Side-chain changes in a minibinder against Zymobacter fructose-2,6-bisphosphatase

The target is fructose-2,6-bisphosphatase from Zymobacter.

Target sequence: MSSLPSLSPLPFIFVRHGETFYNFEKRVAGSRNVPLTPKGEAQALNARQVLTDIADPFVVSSTLDRAIKTARIAMPDHEPMTLAGLCERDWGPLQGNSIPDQMPYVEAVDGVESWEDFQTRVINAINEAQRLAQGRPVIIFAHAGVFRVVRMATQGHLEGKRLPNASPVKLLPAGDTWEMIPLQPEDWA

Starting binder sequence: MILTAERVLERVMERYPDLDYDDLKAFLEEQFEALRKIGVKWDESTVNYSVEYYYKEFKEYKKERQ

Predicted complex (target, then binder):
Amino acid sequence: MSSLPSLSPLPFIFVRHGETFYNFEKRVAGSRNVPLTPKGEAQALNARQVLTDIADPFVVSSTLDRAIKTARIAMPDHEPMTLAGLCERDWGPLQGNSIPDQMPYVEAVDGVESWEDFQTRVINAINEAQRLAQGRPVIIFAHAGVFRVVRMATQGHLEGKRLPNASPVKLLPAGDTWEMIPLQPEDWA
Amino acid sequence: MILTAERVLERVMERYPDLDYDDLKAFLEEQFEALRKIGVKWDESTVNYSVEYYYKEFKEYKKERQ
């Protein structure tokens, strides 16, 4: 059993992509390239308010269209670099189906990317973004599952409020723990 | 090819033929004008995702007008 990489203790901003048609329908998207809804586009545009003041950002996204488009709408002056390690978990045979009441986040499921492999690639991708940024503010556009990895790495558990679509959150190292600061806290109420 | 209100209207009516054509047409024209105002352009590949979305949005629109 290989050990997980450690998340670099450097601040970053995380943005979950805007609402997609599968979010609207409560279906598992995973690796499917599902487009944003009109609401998702508006959410991405609204995120611009809190992101526009960040000087000289290093903007990264997963390679999935919904994340890239959210980044382009929210930060039109900063074309994102894409990193495949930031893509949503491959849910294999669950993709396209209704989201079950109990998602098997940790359990091994045939055809589904293992929790361990998913965590490893996400942490590695975030650390790579930090190295490439060379001290610039890092802004990551990705997915709910990717944020679940971030929560585990920074808080030590999976539980917490569901991350709203396209609502930026700042991750700050604070000693041997982390602060999570919603930049649009009204979206979390 | 950019997805139009007329194209979505055609596809929603194919799946849900009992809907009021004139009301649905007016609704979709309004929805696509709102998209145009915020700079949203969808390509044709989005049409199949949009059918169920606009059906449900239209039903809410009709409910609120009663």
């Amino acid at each position: 059993m290989s050990s997980l990489p450690s998340l670099s203790p450097l601040p970053f901003i995380f943005v979950r992509h805007g609402e997609t048609f599968y979010n609207f329908e409560k279906r598992v998207a995973g690796s499917r390239n599902v487009p944003l809804t009109p609401k998702g586009e508006a959410q991405a545009l609204n995120a611009r308010q809190v992101l526009t003041d960040i000087a000289d950002p290093f903007v990264v996204s997963s390679t999935l269209d919904r994340a890239i488009k959210t980044a382009r709408i929210a930060m039109p002056d900063h074309e994102p670099m894409t990193l495949a390690g930031l893509c949503e978990r491959d849910w294999g045979p669950l993709q396209g189906n209704s989201i079950p009441d109990q998602m098997p986040y940790v359990e091994a499921v045939d055809g589904v990317e293992s929790w361990e492999d998913f965590q490893t690639r996400v942490i590695n991708a975030i650390n790579e973004a930090q190295r490439l940024a060379q001290g610039r503010p890092v802004i990551i556009f990705a997915h709910a599952g990717v944020f679940r990895v971030v929560r585990m790495a920074t808080q030590g558990h999976l539980e917490g409020k569901r991350l709203p679509n396209a609502s930026p959150v700042k991750l700050l190292p604070a000693g041997d723990t982390w602060e999570m600061i919603p930049l649009q806290p009204e979206d979390w109420a | 090819m950019i997805l139009t209100a007329e194209r979505v209207l055609e596809r929603v009516m194919e799946r849900y033929p009992d809907l009021d054509y004139d009301d649905l047409k007016a609704f979709l024209e309004e929805q696509f004008e709102a998209l145009r105002k915020i700079g949203v352009k969808w390509d044709e590949s989005t049409v199949n995702y949009s059918v169920e979305y606009y059906y449900k949005e239209f039903k809410e629109y009709k409910k609120e007008r009663q």

All structures and outcomes described here are computed predictions of the binding interface, and none has been measured.

The first candidate has tryptophan in place of both Tyr49 and Tyr54 in the binder's third helix, and its predicted affinity is lower than that of the starting design, which remains the reference. Trp49 lies against the same target residues as the tyrosine: Phe21, Tyr22, Val34 and Pro35. Trp54 rests on the target's Pro38, which Tyr54 only grazes. Elsewhere, the binder's Trp42 gains a hydrogen bond to the target's Glu41, while the binder's Thr46 loses contact with Phe21. These modest shifts do not clearly explain the decline.

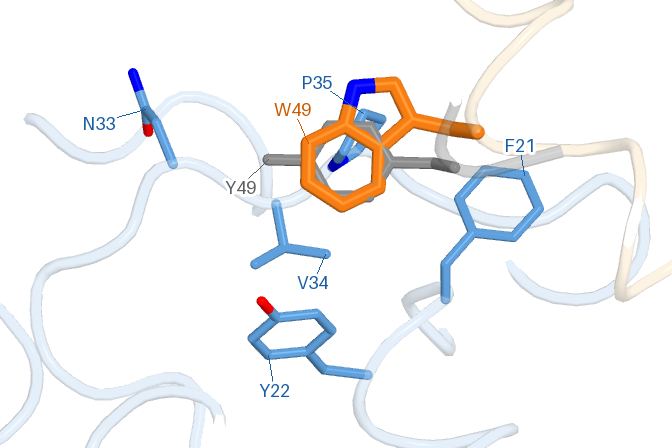
Tryptophan in place of Tyr49 near the target's Phe21, Tyr22, Val34 and Pro35, with the old side chain in gray, the new one in orange and target residues in blue. Each close-up shows one of several predicted models, with close polar atoms joined by dashes; a bond that most other predictions lack is treated as absent in the text.

With serine in place of both Trp42 and Glu57, predicted binding is much stronger. Trp42, in the loop before the third helix, lies against the target's Phe21, Thr37 and Pro38, whereas Ser42 only brushes Pro38 and Glu41. Position 57 gives up a marginal contact with the target's Phe24. The binder's Val40 now reaches Pro38 and Ala42, although Tyr49 leaves Tyr22 and Ser50 draws back from Phe21. Removing the bulky indole may let the loop settle against the target, but the two mutations are not tested apart. This candidate becomes the reference.

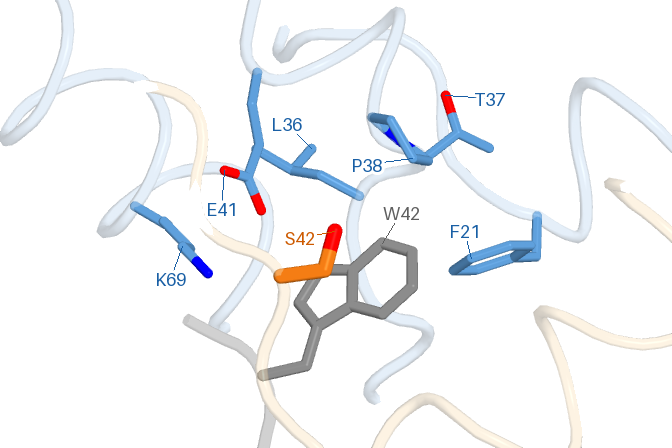
Serine in place of Trp42, with the target's Phe21, Thr37, Pro38 and Glu41.

Lysine in place of Tyr49, together with arginine in place of Tyr53, makes a far poorer predicted binder. In the reference, Tyr49 covers the target's Phe21, Val34 and Pro35, and Tyr53 covers Phe21, Phe24, Thr37 and Pro38. The candidate cannot be placed reliably on the target, so its contacts are unknown. Flexible, charged side chains are probably poor substitutes for rings on this largely nonpolar surface.

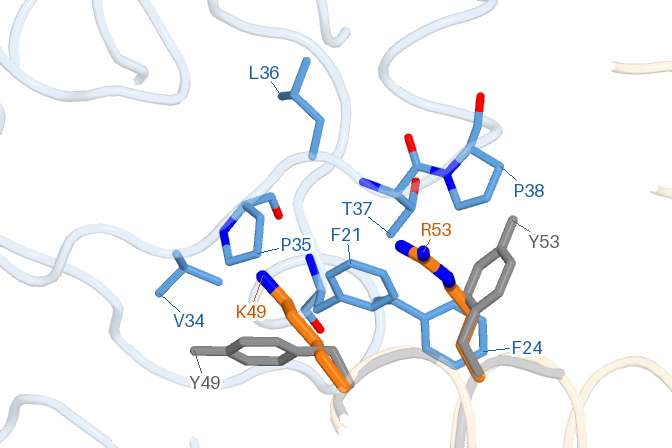
Arginine in place of Tyr53 and lysine in place of Tyr49, laid onto the reference pose beside the target's Phe21, Phe24, Val34, Pro35 and Pro38.

When phenylalanine stands in place of Tyr53, computed binding goes down sharply. The new ring meets the same four target residues, and the only contact lost is between the binder's Thr46 and Phe21. Because this single mutation removes just a hydroxyl, that group appears to matter, perhaps through a polar interaction or by positioning the ring. The contacts themselves do not account for so large an effect.

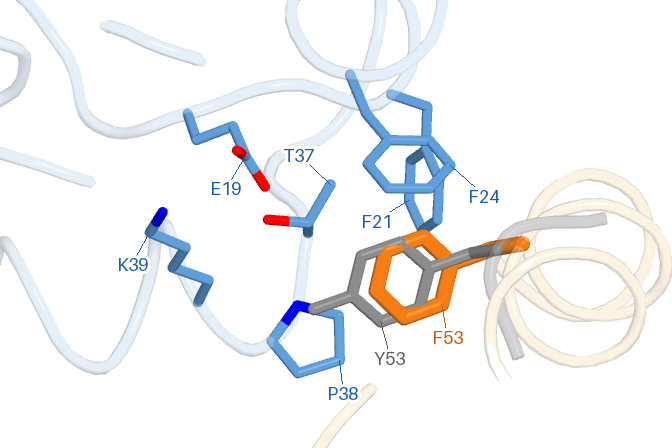
Phenylalanine in place of Tyr53, among the target's Glu19, Phe21, Phe24, Thr37 and Pro38.

In the second helix, isoleucine in place of Leu35 and leucine in place of Ile38 give a lower predicted affinity. Ile35 keeps the contact with the target's Pro38. Ile38 sits against the target's Ala42, but Leu38 only skims Ala42 and Leu45. The two amino acids are equal in size and differ in where they branch, so a looser fit is a plausible cause.

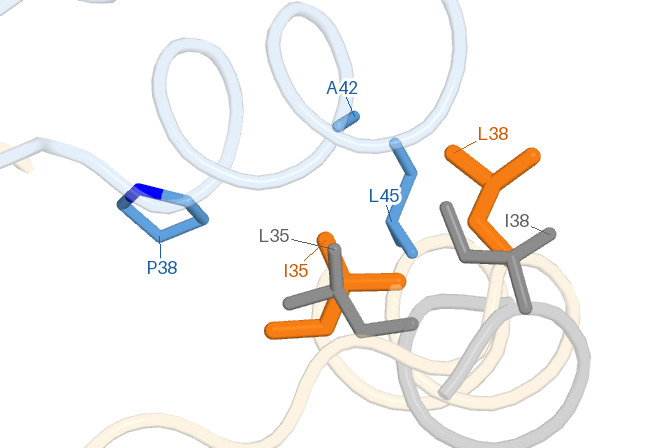
Leucine in place of Ile38 and isoleucine in place of Leu35, with the target's Pro38, Ala42 and Leu45.

The next candidate carries isoleucine in place of Val40 and tryptophan in place of Tyr49, and predicted binding is essentially unchanged. Trp49 adds the target's Tyr22 to the contacts made by the tyrosine. Ile40 keeps the target's Glu41 and Ala42 but loses Pro38, and the binder's Thr46 leaves Phe21. Gains and losses may cancel, or both mutations may be nearly neutral. The reference is retained.

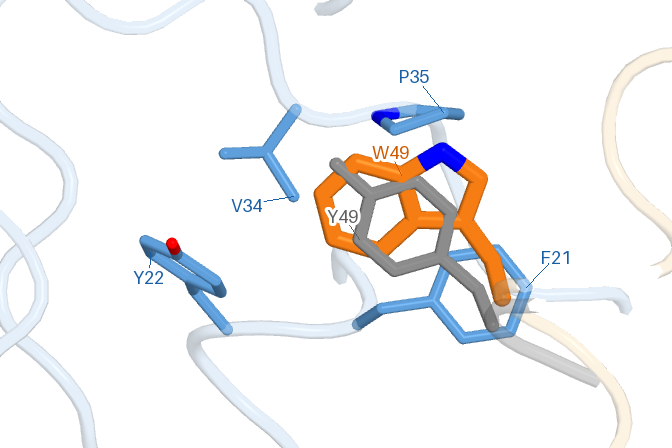
Tryptophan in place of Tyr49, beside the target's Phe21, Tyr22, Val34 and Pro35.

With histidine in place of Val40 and valine in place of Ser50, predicted binding is much weaker, and no dependable arrangement of the complex emerges. In the reference, Val40 fits against the target's Pro38, Glu41 and Ala42, while Ser50 lightly touches Phe21. A polar ring may be ill suited to the valine's niche, though the mutation at position 50 could also be responsible.

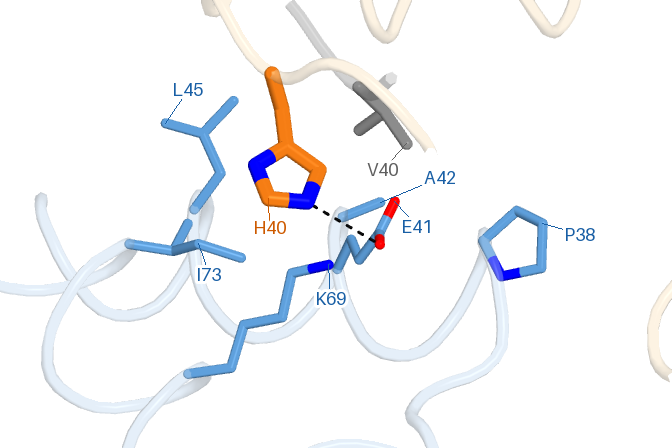
Histidine in place of Val40, near the target's Pro38, Glu41, Ala42 and Leu45.

Glutamate in place of Val40, on its own, yields a far poorer predicted binder. The side chain leaves Pro38 and Ala42 and lies against the target's Glu41, Lys69 and Ile73. The backbone of the binder's Lys41 forms a hydrogen bond to Lys69, Tyr49 and Ser50 regain Tyr22 and Phe21 respectively, and Thr46 loses Phe21. The added contacts evidently do not compensate. A likely reason is that snug nonpolar packing is exchanged for a negative charge beside the target's own glutamate.

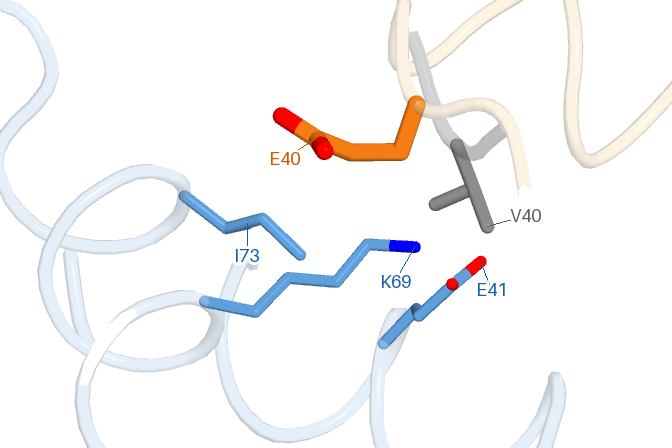
Glutamate in place of Val40, with the old binder laid onto the new pose beside the target's Glu41, Lys69 and Ile73.

Computed binding goes down steeply with tryptophan in place of Leu35 and threonine in place of Tyr53. Both original residues touch the target's Pro38, and the model finds no convincing position for the mutated binder. Threonine has a hydroxyl but is probably too short to span Phe21, Phe24, Thr37 and Pro38 as tyrosine does. Crowding by Trp35 may also contribute.

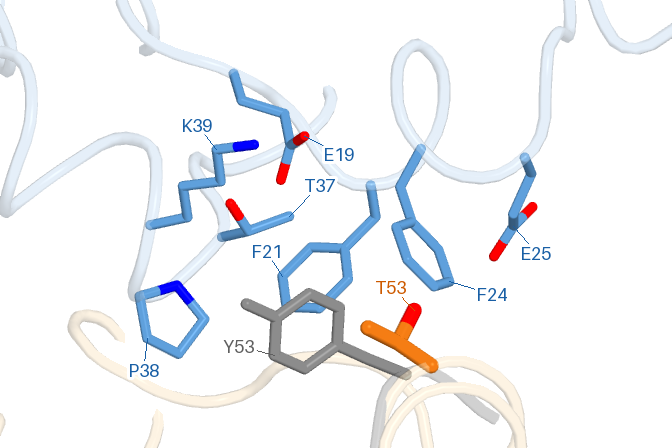
Threonine in place of Tyr53, laid onto the reference pose near the target's Phe21, Phe24, Thr37 and Pro38.

For tryptophan in place of Tyr49 combined with leucine in place of Ser57, predicted affinity is higher. The indole again extends to the target's Tyr22 while keeping Phe21, Val34 and Pro35. Leu57 rests on Phe24, where serine makes no lasting contact. Since Trp49 brings no net gain in its earlier pairings, the leucine's hydrophobic contact is a tempting explanation, but it is not isolated here. Both mutations pass into the new reference.

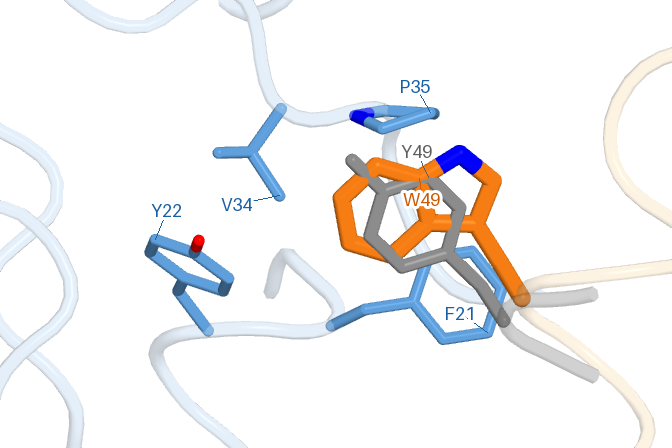
Tryptophan in place of Tyr49, with Phe21, Tyr22, Val34 and Pro35 of the target.

Asparagine in place of Ser50 produces a better predicted binder. Serine scarcely reaches the target's Phe21, whereas the longer asparagine lies against both Phe21 and Pro38. The binder's Ser42 also gains a hydrogen bond to the target's Glu41, and Tyr54 settles on Pro38 as Val40 moves off it. The gain belongs to this one mutation, which seems to fill a small gap and adjust the packing around it. Asn50 is carried forward into the reference.

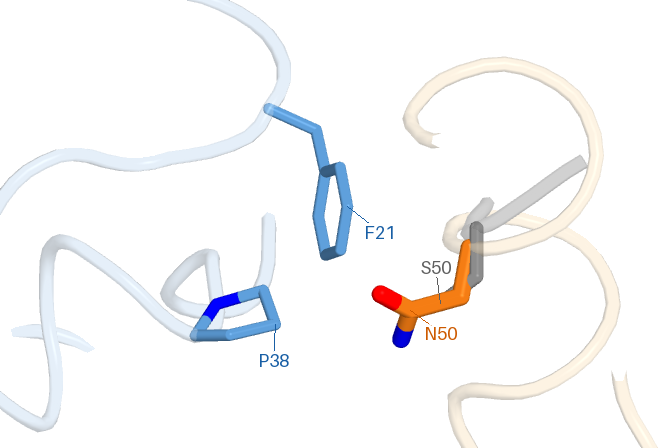
Asparagine in place of Ser50, next to the target's Phe21 and Pro38.

With tyrosine in place of Ser42 and lysine in place of Tyr53, predicted affinity is far lower, and the binder's position on the target becomes uncertain. The mutations remove both the serine hydroxyl that bonds to Glu41 and the ring that spans Phe21 and Phe24. They also return a bulky aromatic side chain to the loop. Either change could be damaging.

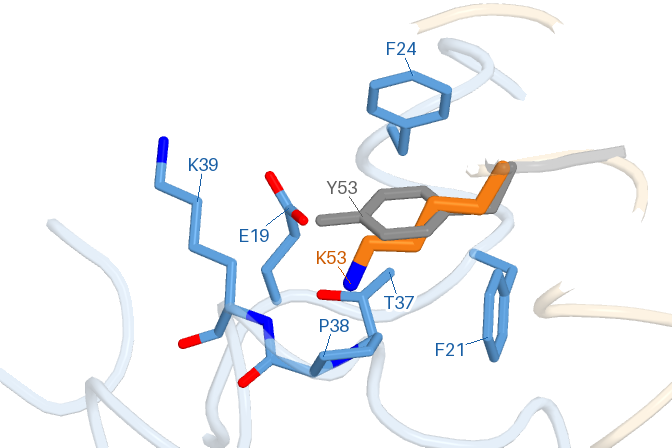
Lysine in place of Tyr53, laid onto the reference pose among the target's Phe21, Phe24, Thr37 and Pro38.

A candidate with glutamine in place of Ser42 and proline in place of Trp49 shows weaker predicted binding. Gln42 keeps the hydrogen bond to Glu41, adds another to the backbone of the target's Leu36, and lies against Pro38 and Glu41. Pro49 retains only Phe21, giving up Tyr22, Val34 and Pro35. That lost surface, perhaps along with proline's tendency to disturb a helix, may outweigh whatever the glutamine offers.

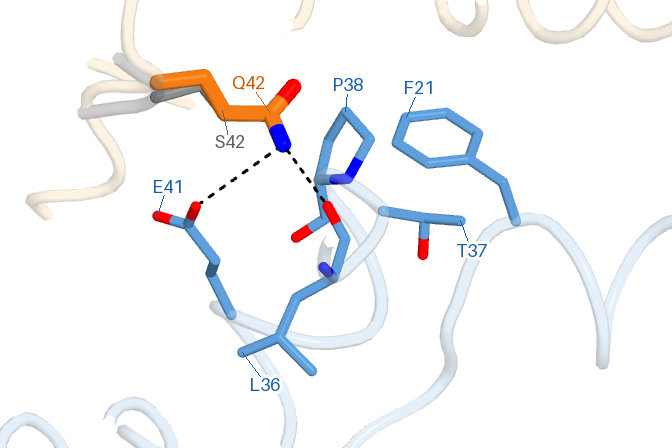
Glutamine in place of Ser42, with the target's Leu36, Pro38 and Glu41.

Tyrosine in place of Thr46 and isoleucine in place of Trp49 send computed binding far down. In the reference, both Thr46 in the loop and Trp49 touch the target's Pro35. No trustworthy complex is obtained for the candidate, so the cause can only be inferred: isoleucine lacks the indole's broad face, and tyrosine may be too large for the threonine's place.

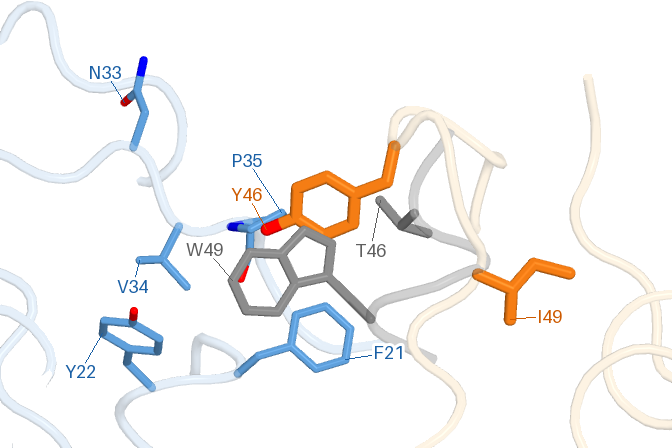
Isoleucine in place of Trp49 and tyrosine in place of Thr46, laid onto the reference pose near the target's Phe21, Tyr22, Val34 and Pro35.

When asparagine is put in place of Val40 and methionine in place of Lys56, predicted binding is much weaker. Met56 touches the target's Phe24 just as the lysine does. Asn40 forms a hydrogen bond to Glu41 and, like the binder's Ile38, now meets Leu45, but it gives up the valine's packing against Glu41 and Ala42. The result agrees with a preference for nonpolar side chains at position 40, although an effect of Met56 cannot be excluded.

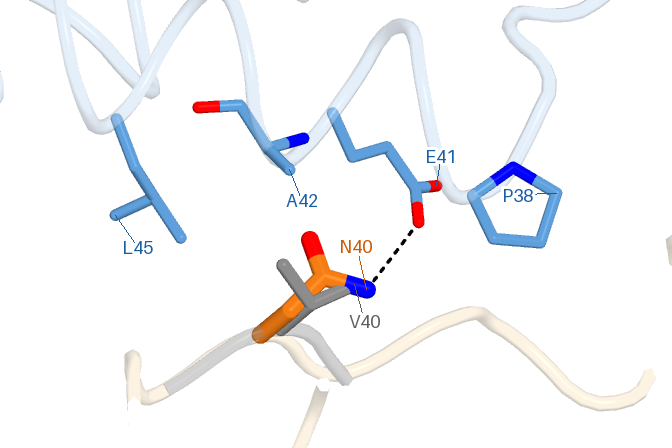
Asparagine in place of Val40, near the target's Glu41, Ala42 and Leu45.

Phenylalanine in place of Gly39, paired with isoleucine in place of Trp49, gives a much poorer predicted binder with no well-defined placement on the target. In the reference, Gly39 follows the second helix and only just meets the target's Leu45. Glycine in such turns often adopts backbone angles that other residues tolerate badly. The loss of the ring at position 49 is an equally plausible cause.

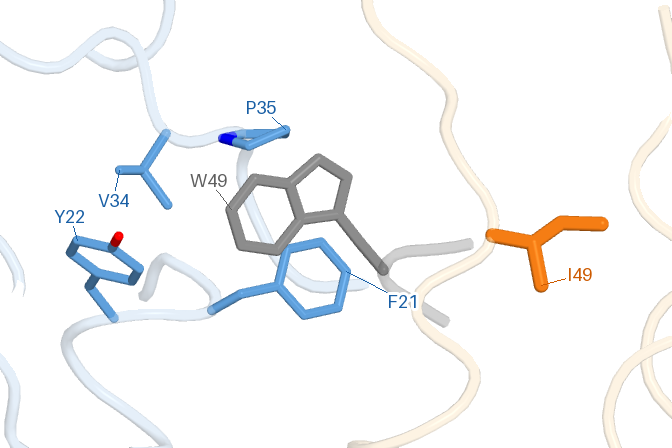
Isoleucine in place of Trp49, laid onto the reference pose beside the target's Phe21, Tyr22, Val34 and Pro35.

The best design overall is therefore the reference established by Asn50. It differs from the start in having Ser42, Trp49, Asn50 and Leu57. Its predicted binding is much stronger than that of the starting design, and its interface is modelled with confidence.

Final binder sequence: MILTAERVLERVMERYPDLDYDDLKAFLEEQFEALRKIGVKSDESTVNWNVEYYYKLFKEYKKERQ

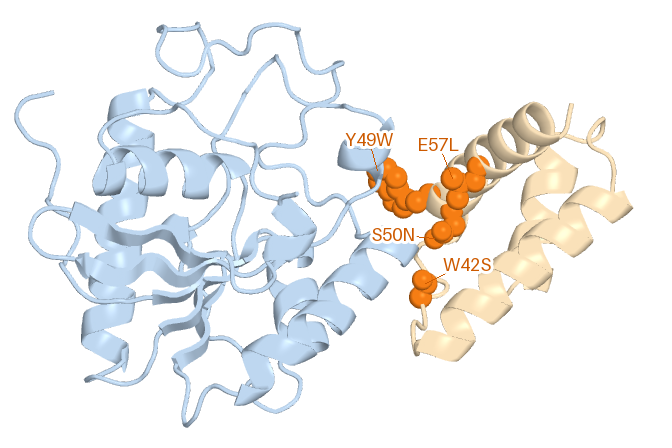
The whole final complex, with the target in pale blue, the binder in pale orange and the side chains that differ from the start as orange spheres.

Against this target, the predictions favor a binder whose third helix covers the patch around the target's Phe21 and Pro38. Position 53 calls for tyrosine, for which even phenylalanine is no substitute. Position 49 suits a broad aromatic ring, tryptophan or tyrosine, over Phe21, Val34 and Pro35. Asparagine is preferred to serine at position 50, and the binder's Tyr54 and Leu35 add packing on Pro38, while Lys56 and Leu57 cover the target's Phe24. In the loop, the predictions favor a compact nonpolar residue at position 40, against the target's Ala42, and serine at position 42, bonded to Glu41. They argue against charged or polar residues at position 40 and against removing the rings at 49 and 53. Added bulk at positions 35, 39, 42 and 46 also looks unfavorable, though that evidence comes only from paired mutations.